Side-chain edits in a minibinder against YdeE

The target was the predicted transcriptional regulator YdeE from Bacteroidota.

Target sequence: METFTLLGPVIRTTNQNGQAAHDIPALWQRFFAENLAAAIPGRVDNAIYCLYTDYETDHTGPYTTLLGCRVEAGTQAPAGMETRTVPAGQYHEIVAKGNLDSGIIYDAWVTIWQSDLPRAFTADFEVYGERAADPADAEVSIFVAVR

Starting binder sequence: GRPMTEEEEEEFRRLANAAMRMMFRMYFLIEFGLLKDMSREELEDLLRRIEAILDALDAFLENGDSRAFDIFNFRAQRRRFRAYKRELEEALAQ

Co-folded model of the target and the binder:
């Protein structure tokens, strides 16, 4: 996979004590309520990307979540937003299918956490494209960076 | 603001979840140009659901009960749902 740039609001969170279970949905709610996608300049597609990066250690420590869109390289982030470059490398793809309200994304992550995938902990991301439009019957690709 | 009761927190969470799901769906329907592919009945159903969400948001904002969470988020959501309502009304007028 070649490098690409994501732009959007970011938060710093952790899976400890259920913190991410509050912080990440709140980020999604703000993203839609404030129409933040419309504020992202230089978008190359209409998909929403949820990026997990800047890991201090692994999935048990602090990490950054960026919720945003893919943009042209060199796009300048407006106030309140940041860019991250998703590095070139090998990624393991998991396709989550079904009802988003039934926890298919979380179930996919539980599978990843229980797996022996040789995770790099550089950048992992979820792609919400056209096939995610019906949350009752969604298809979402999850990409996990591997060594 | 004052702390919310357990019942108010539960109501808030149900509303926040319903609003989030609808904003998600409307974002993708609009951004991928999918409204034109929906039947009149599907559009009318979306409009009814959005109106119910707007009624609930108005009730919370009128009563001032969402102090434990970002009240500006609810005002932003109301603006977004009003915009989505206009989109659906335009599609139905087609």
């Amino acid at each position: 996979m070649e490098t690409f740039t994501l732009l959007g609001p970011v938060i710093r969170t952790t899976n400890q004590n259920g913190q991410a279970a509050h912080d990440i949905p709140a980020l999604w709610q703000r993203f839609f309520a404030e129409n933040l996608a419309a504020a992202i300049p230089g978008r190359v597609d209409n998909a929403i990307y949820c990026l997990y990066t800047d890991y201090e250690t692994d999935h048990t420590g602090p990490y950054t979540t960026l919720l945003g869109c893919r943009v042209e390289a060199g796009t300048q982030a407006p106030a309140g937003m940041e860019t991250r470059t998703v590095p070139a490398g090998q990624y393991h793809e998991i396709v989550a299918k079904g009802n988003l309200d039934s926890g298919i994304i979380y179930d996919a992550w539980v599978t990843i956490w229980q797996s022996d995938l040789p995770r790099a902990f550089t950048a992992d991301f979820e792609v919400y494209g056209e096939r995610a439009a019906d949350p009752a019957d969604a298809e979402v690709s999850i990409f996990v960076a591997v060594r | 603001g004052r702390p919310m009761t357990e019942e108010e927190e539960e109501e808030f969470r149900r509303l926040a979840n319903a609003a989030m799901r609808m904003m998600f769906r409307m974002y993708f329907l609009i951004e991928f140009g999918l409204l034109k592919d929906m039947s009149r009945e599907e559009l009318e159903d979306l409009l009814r659901r959005i109106e119910a969400i707007l009624d609930a948001l108005d009730a919370f904002l009128e009563n001032g009960d969402s102090r434990a969470f970002d009240i500006f988020n609810f005002r932003a959501q109301r603006r977004r749902f009003r915009a989505y309502k206009r989109e659906l009304e335009e599609a139905l007028a087609q």

All structures and binding effects described here were computed, not measured in a laboratory.

The first trial made R25->W in helix 1 and R80->F in helix 3 of the starting binder, the initial reference. R25 had formed a salt bridge with target D134 and touched P135, while R80 lay against target A33 and N35. Once these edits were introduced, predicted binding became much weaker. W25 kept only the P135 contact, and F80 merely grazed target F32. The aromatic rings probably suited these partly polar sites poorly, and the reference was retained.

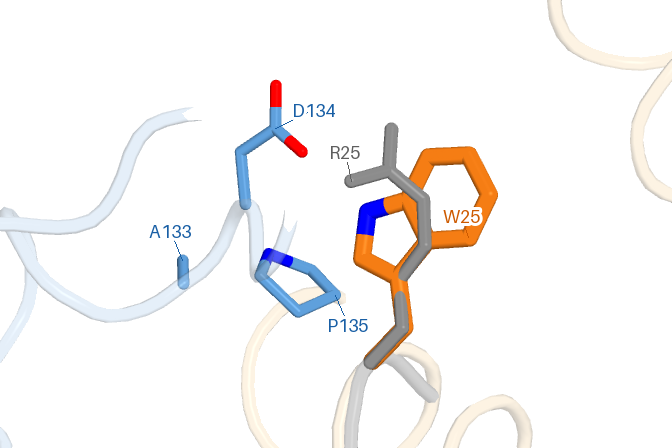
R25->W beside target A133, D134 and P135, with the old side chain in gray, the new one in orange and target residues in blue. Only one of the repeated predictions is pictured each time, with dashes for its possible hydrogen bonds; only those that persist from model to model count as bonds in the text.

Trial 2 combined M20->L in helix 1 with N73->G in helix 3. M20 had rested on target W28, Q29 and F32, and N73 had brushed Q29, R30 and A33. With these edits, the target was predicted to find the binder a tighter partner. L20 kept methionine's partners, G73 made no steady contact, and binder Y27 lost its hydrogen bond to the target N46 backbone. The less flexible leucine may have fitted the aromatic patch better, although neither edit was tested alone. This design became the reference.

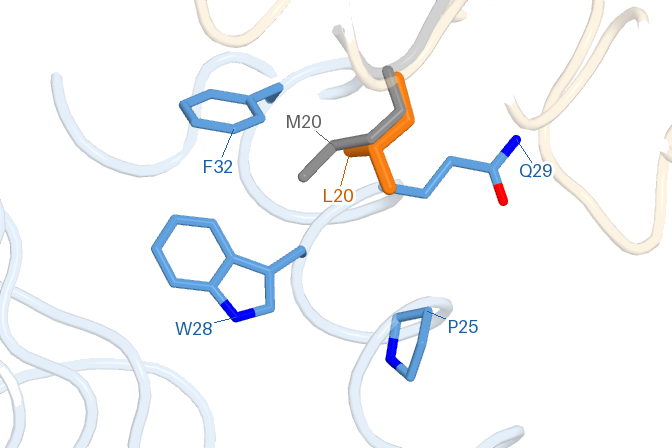
M20->L beside target P25, W28, Q29 and F32.

Trial 3 made F28->D in helix 1 and A76->L in helix 3. F28 had covered target I48, Y128, G129 and A133, and A76 had touched A33. Predicted binding after these edits was much weaker. No reliable pose emerged, so new contacts could not be assigned. A carboxylate against a largely nonpolar surface was a plausible cause, possibly compounded by the bulk of L76.

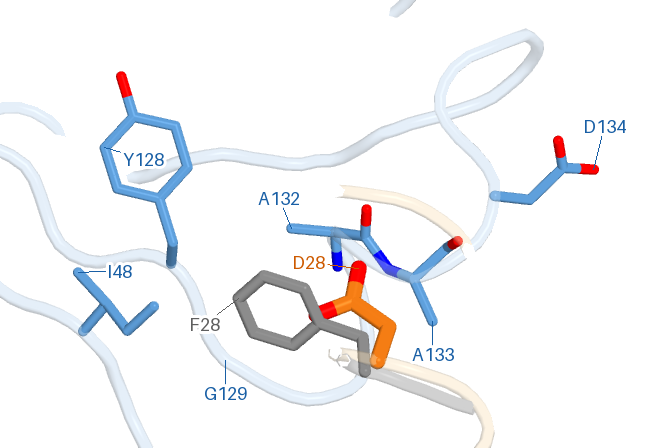
F28->D, overlaid on the earlier design's pose, near target I48, Y128, G129 and A133.

Trial 4 paired L20->S with F72->N in helix 3. L20 had contacted target W28, Q29 and F32, and the F72 backbone had hydrogen-bonded to Q29. This variant was predicted to bind more loosely than the reference. S20 only skimmed Q29, and N72 had no lasting contact. Serine was probably too small and polar to cover the aromatic patch, though the lost hydrogen bond may also have mattered.

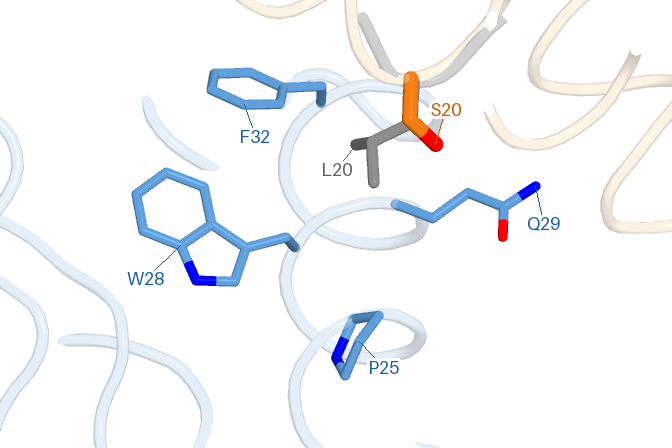
L20->S beside target W28, Q29 and F32.

Trial 5 introduced F12->Y and F28->T, both in helix 1. F12 had no steady target contact, whereas F28 lay across target I48, Y128, G129 and A133. Once both were in place, the binder became a tighter one in the model. Y12 stayed off the interface and T28 touched only A133, while binder F72 lost its hydrogen bond to target Q29 and A76 eased away from A33. The contacts did not explain the gain, but a large ring at position 28 was evidently dispensable. Both edits were carried into the new reference.

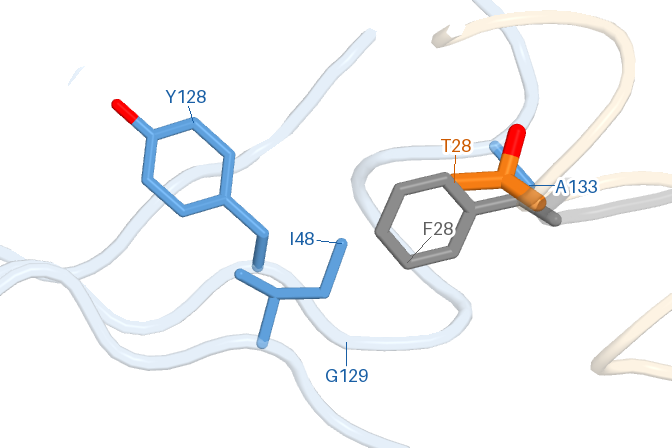
F28->T beside target I48, Y128, G129 and A133.

Trial 6 made R13->A in helix 1 and E62->R in helix 2, where neither original residue had steadily touched the target. With these edits, the target was expected to find the binder an essentially unchanged partner. The new residues also stayed clear of the interface, which probably explained the tolerance of altered charge. The edits were not kept.

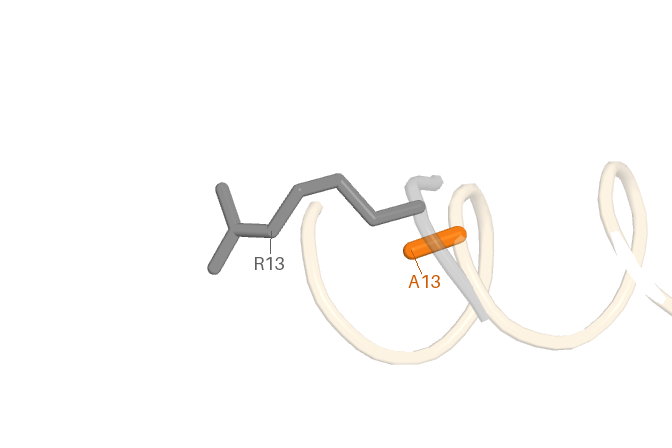
R13->A, with no target residue close enough to be drawn.

Trial 7 combined F32->Y in helix 1 with A76->P. Binder F32 had sat against target N46, G129 and E130, and A76 had just reached A33. Computed binding after these edits was weaker. Y32 kept those partners and added hydrogen bonds to the target A47 and E130 backbones, P76 rested on A33, and binder R25 regained its salt bridge with D134. The added contacts did not account for the decline. Proline may have strained helix 3, or the hydroxyl may have been costly to remove from water.

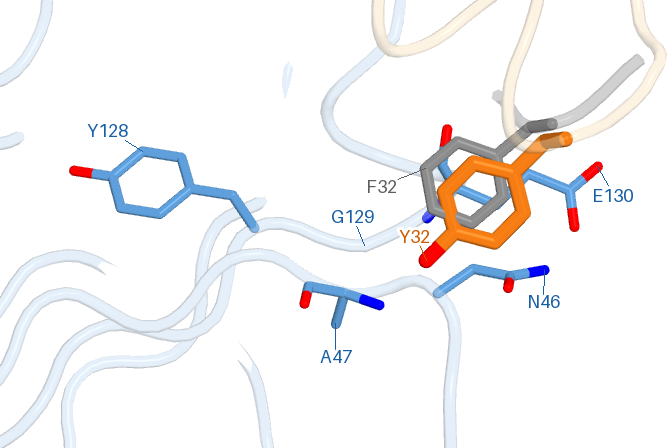
F32->Y beside target N46, A47, G129 and E130.

Trial 8 made L29->V in helix 1 and R80->H. L29 had no steady target contact, while R80 now lay along target F32, A33 and N35 and hydrogen-bonded to N35. The variant was predicted to bind far more loosely. V29 remained off the interface. H80 touched N35 but hydrogen-bonded to the target F32 backbone instead. Binder Y27 regained its bond to N46, and Q77 settled on A33. Histidine probably lacked arginine's reach, although valine could also have destabilized helix 1.

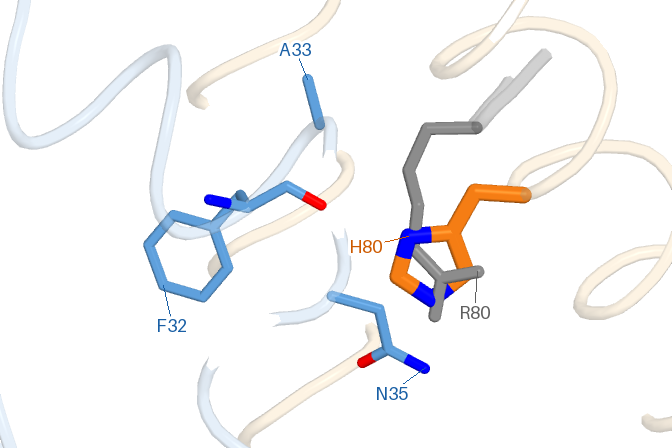
R80->H beside target F32, A33 and N35.

Trial 9 made two conservative edits in helix 1, Y27->F and E31->D. Y27 had contacted target F32, A37 and I48, and E31 had formed a salt bridge with R43 while touching N46. Once these were introduced, the modelled binder became much weaker. F27 kept tyrosine's partners, D31 kept the salt bridge but lost N46, and binder F24 gained contact with P135. These modest changes did not fully explain so large a decline, but the shorter acid may have been unable to serve both R43 and N46.

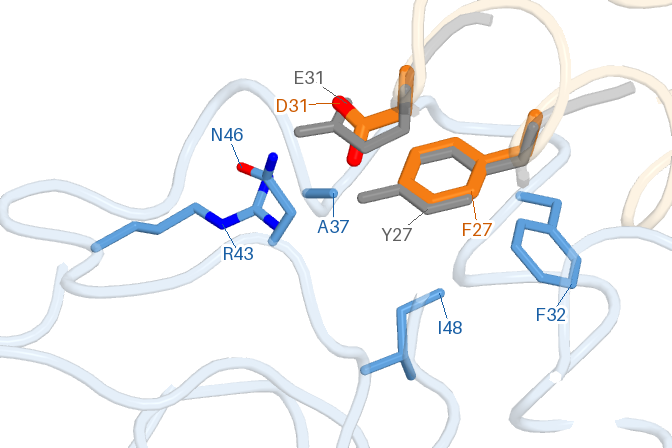
Y27->F and E31->D beside target F32, A37, R43, N46 and I48.

Trial 10 paired M23->Y in helix 1 with A76->L. M23 had rested on target F32 and A33, and A76 had lightly touched A33. With these edits, the target was predicted to find the binder a looser partner. Y23 kept the same partners, and L76 reached A33 and E34. Binder Q77 and R80 gained hydrogen bonds to target Q29 and the F32 backbone, respectively, while L20 lost Q29. Larger side chains converging on A33 may have crowded the interface.

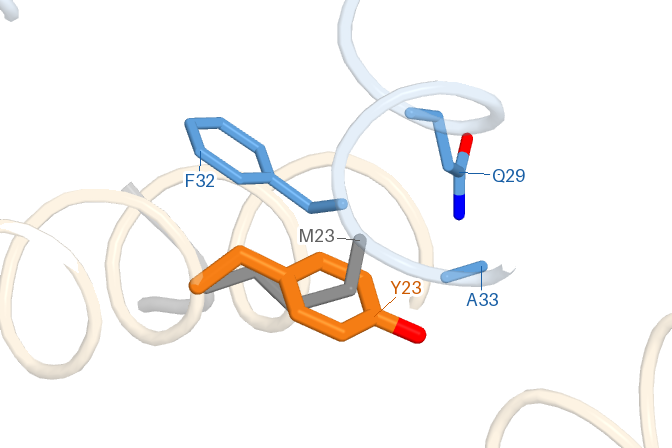
M23->Y beside target Q29, F32 and A33.

Trial 11 made R21->M in helix 1 and Q77->E in helix 3. R21 had touched target D101, by now without its initial salt bridge, and Q77 had grazed Q29 and A33. Predicted binding after these edits was about the same. M21 still touched D101, and E77 lay against Q29 and hydrogen-bonded to it. Binder N17 gained a hydrogen bond to D101 and F24 reached P135, while L20 lost Q29. The charge at position 21 appeared dispensable, unless these gains offset its loss. The reference was unchanged.

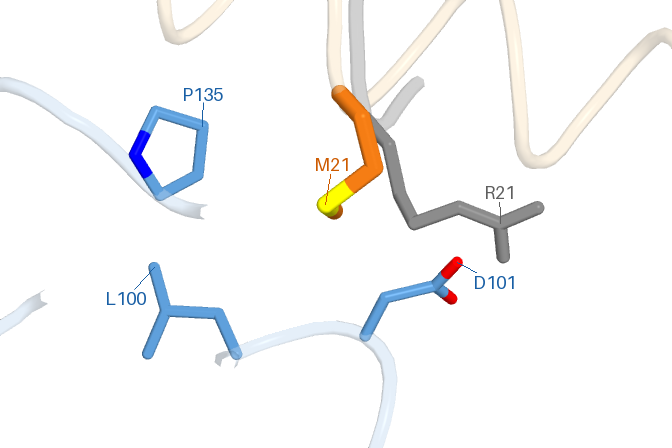
R21->M beside target L100, D101 and P135.

Trial 12 combined L20->I with E31->N. L20 had covered target W28, Q29 and F32, and E31 had engaged R43 and N46. This variant was expected to bind far more loosely than the reference. I20 retained only Q29. N31 touched N46 and hydrogen-bonded to it through the backbone, but the R43 salt bridge was gone. Isoleucine's branching close to the backbone probably kept it off the aromatic rings, and neutral asparagine could not replace the charge pairing.

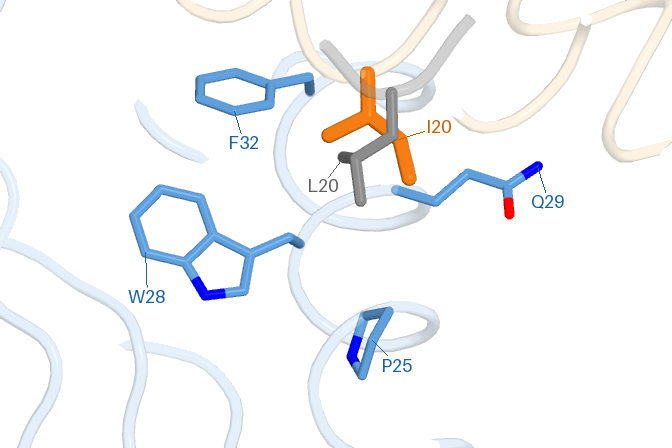
L20->I beside target W28, Q29 and F32.

Trial 13 made F32->L and R80->Q. Binder F32 had lain on target N46, G129 and E130, and R80 along target F32, A33 and N35. Once both edits were made, the binder became much weaker in the prediction. L32 lost G129, while Q80 touched A33 and hydrogen-bonded to the target F32 backbone but lost N35. A flat ring may have fitted over the glycine better than leucine, and glutamine was probably too short to replace arginine.

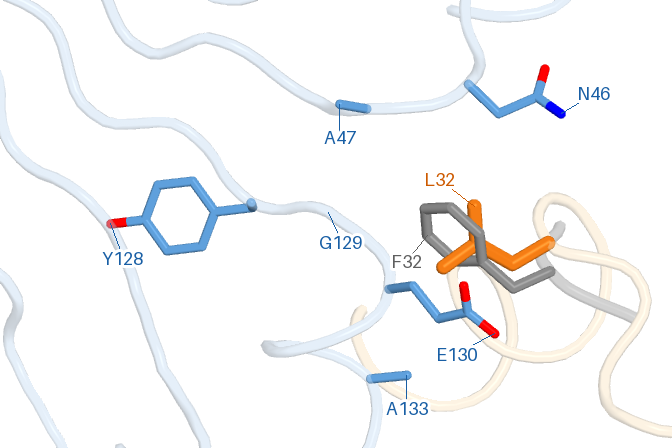
F32->L beside target N46, G129 and E130.

Trial 14 paired E31->D with R80->Y. E31 had held target R43 and N46, and R80 had contacted target F32, A33 and N35. With this pair, the target was predicted to find the binder a far looser partner. The complex could not be modelled with confidence. Shortening one charged side chain and replacing the other with a ring may have disturbed both polar anchors together.

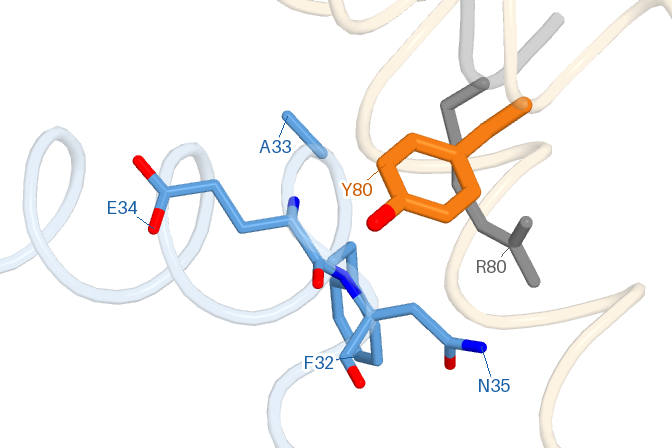
R80->Y near target F32, A33, E34 and N35.

Trial 15 made the adjacent edits L20->R and R21->N. L20 had rested on target W28, Q29 and F32, and R21 on D101. Modelled binding after these edits was much weaker. R20 touched P25, W28 and Q29 but lost target F32, and N21 hydrogen-bonded to D101. Binder R25 regained its D134 salt bridge, and A76 settled on A33. Since position 21 had tolerated methionine, the charge on the aromatic patch was the likelier cause, though asparagine was not excluded.

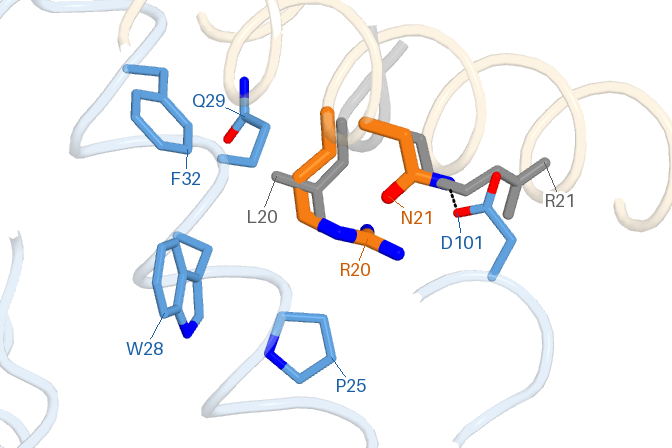
L20->R and R21->N beside target P25, W28, Q29, F32 and D101.

Trial 16 combined F32->Y with Q77->L. Binder F32 had contacted target N46, G129 and E130, and Q77 had brushed Q29 and A33. The variant was predicted to bind more loosely. Y32 kept its partners and hydrogen-bonded to the E130 backbone, and L77 lay on Q29 and A33. Binder R25 paired with D134 and R80 bonded to the target F32 backbone, while L20 lost Q29. This second decline with tyrosine, now without proline, suggested that its hydroxyl cost more than it returned, although it was never tested alone.

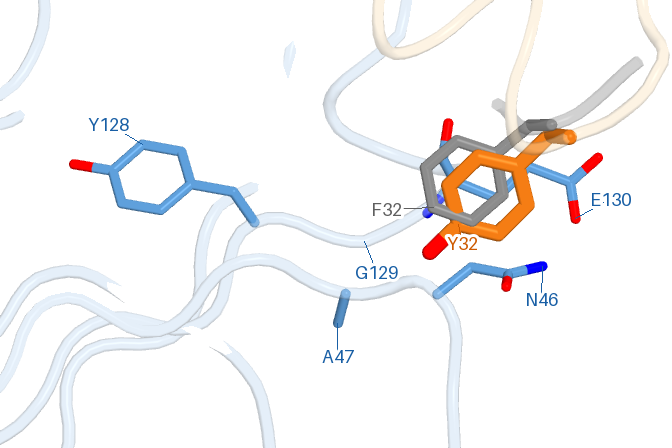
F32->Y beside target N46, A47, G129 and E130.

The best design overall came from trial 5 and carried F12->Y, M20->L, F28->T and N73->G. It had a confidently modelled interface and was predicted to bind more tightly than the starting binder.

Final binder sequence: GRPMTEEEEEEYRRLANAALRMMFRMYTLIEFGLLKDMSREELEDLLRRIEAILDALDAFLENGDSRAFDIFGFRAQRRRFRAYKRELEEALAQ

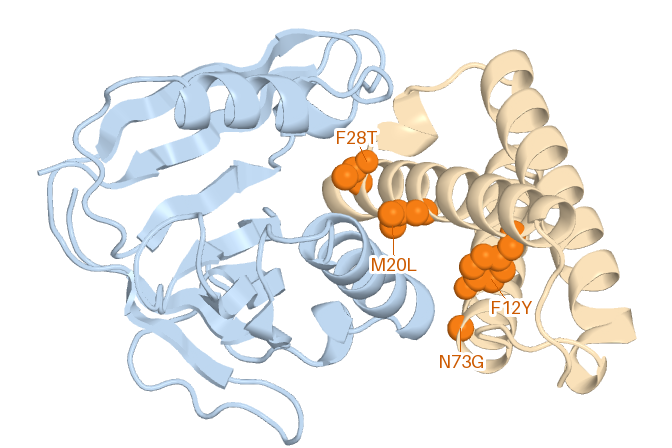
The final complex, with the target in pale blue, the binder in pale orange and side chains that differ from the start as orange spheres.

The predictions favored a largely hydrophobic face on helix 1. Binder L20, M23, F24 and Y27 surrounded target F32, with L20 and F24 also covering W28 and Y27 reaching A37 and I48. F24, which extended to target L100, Y128 and A132, was never varied. Leucine was preferred at position 20, phenylalanine at 32 over target G129, and a small, neutral threonine sufficed at 28. Long charged side chains were favored at the polar sites: glutamate at 31 for target R43 and N46, and arginine at 80 for N35. Every variant that replaced either was predicted to bind much more weakly. Binder positions 13, 21, 62 and 77 appeared more tolerant.

Because edits always came in pairs, these individual preferences remained inferences. The predictions argued against serine, isoleucine or arginine at 20, aspartate at 28, tyrosine or leucine at 32, shorter side chains at 31 or 80, rings at 25 or 80, proline at 76, and added bulk around target A33. Extra hydrogen bonds did not reliably improve predicted binding, and the favored designs kept the nonpolar fit and both polar anchors intact.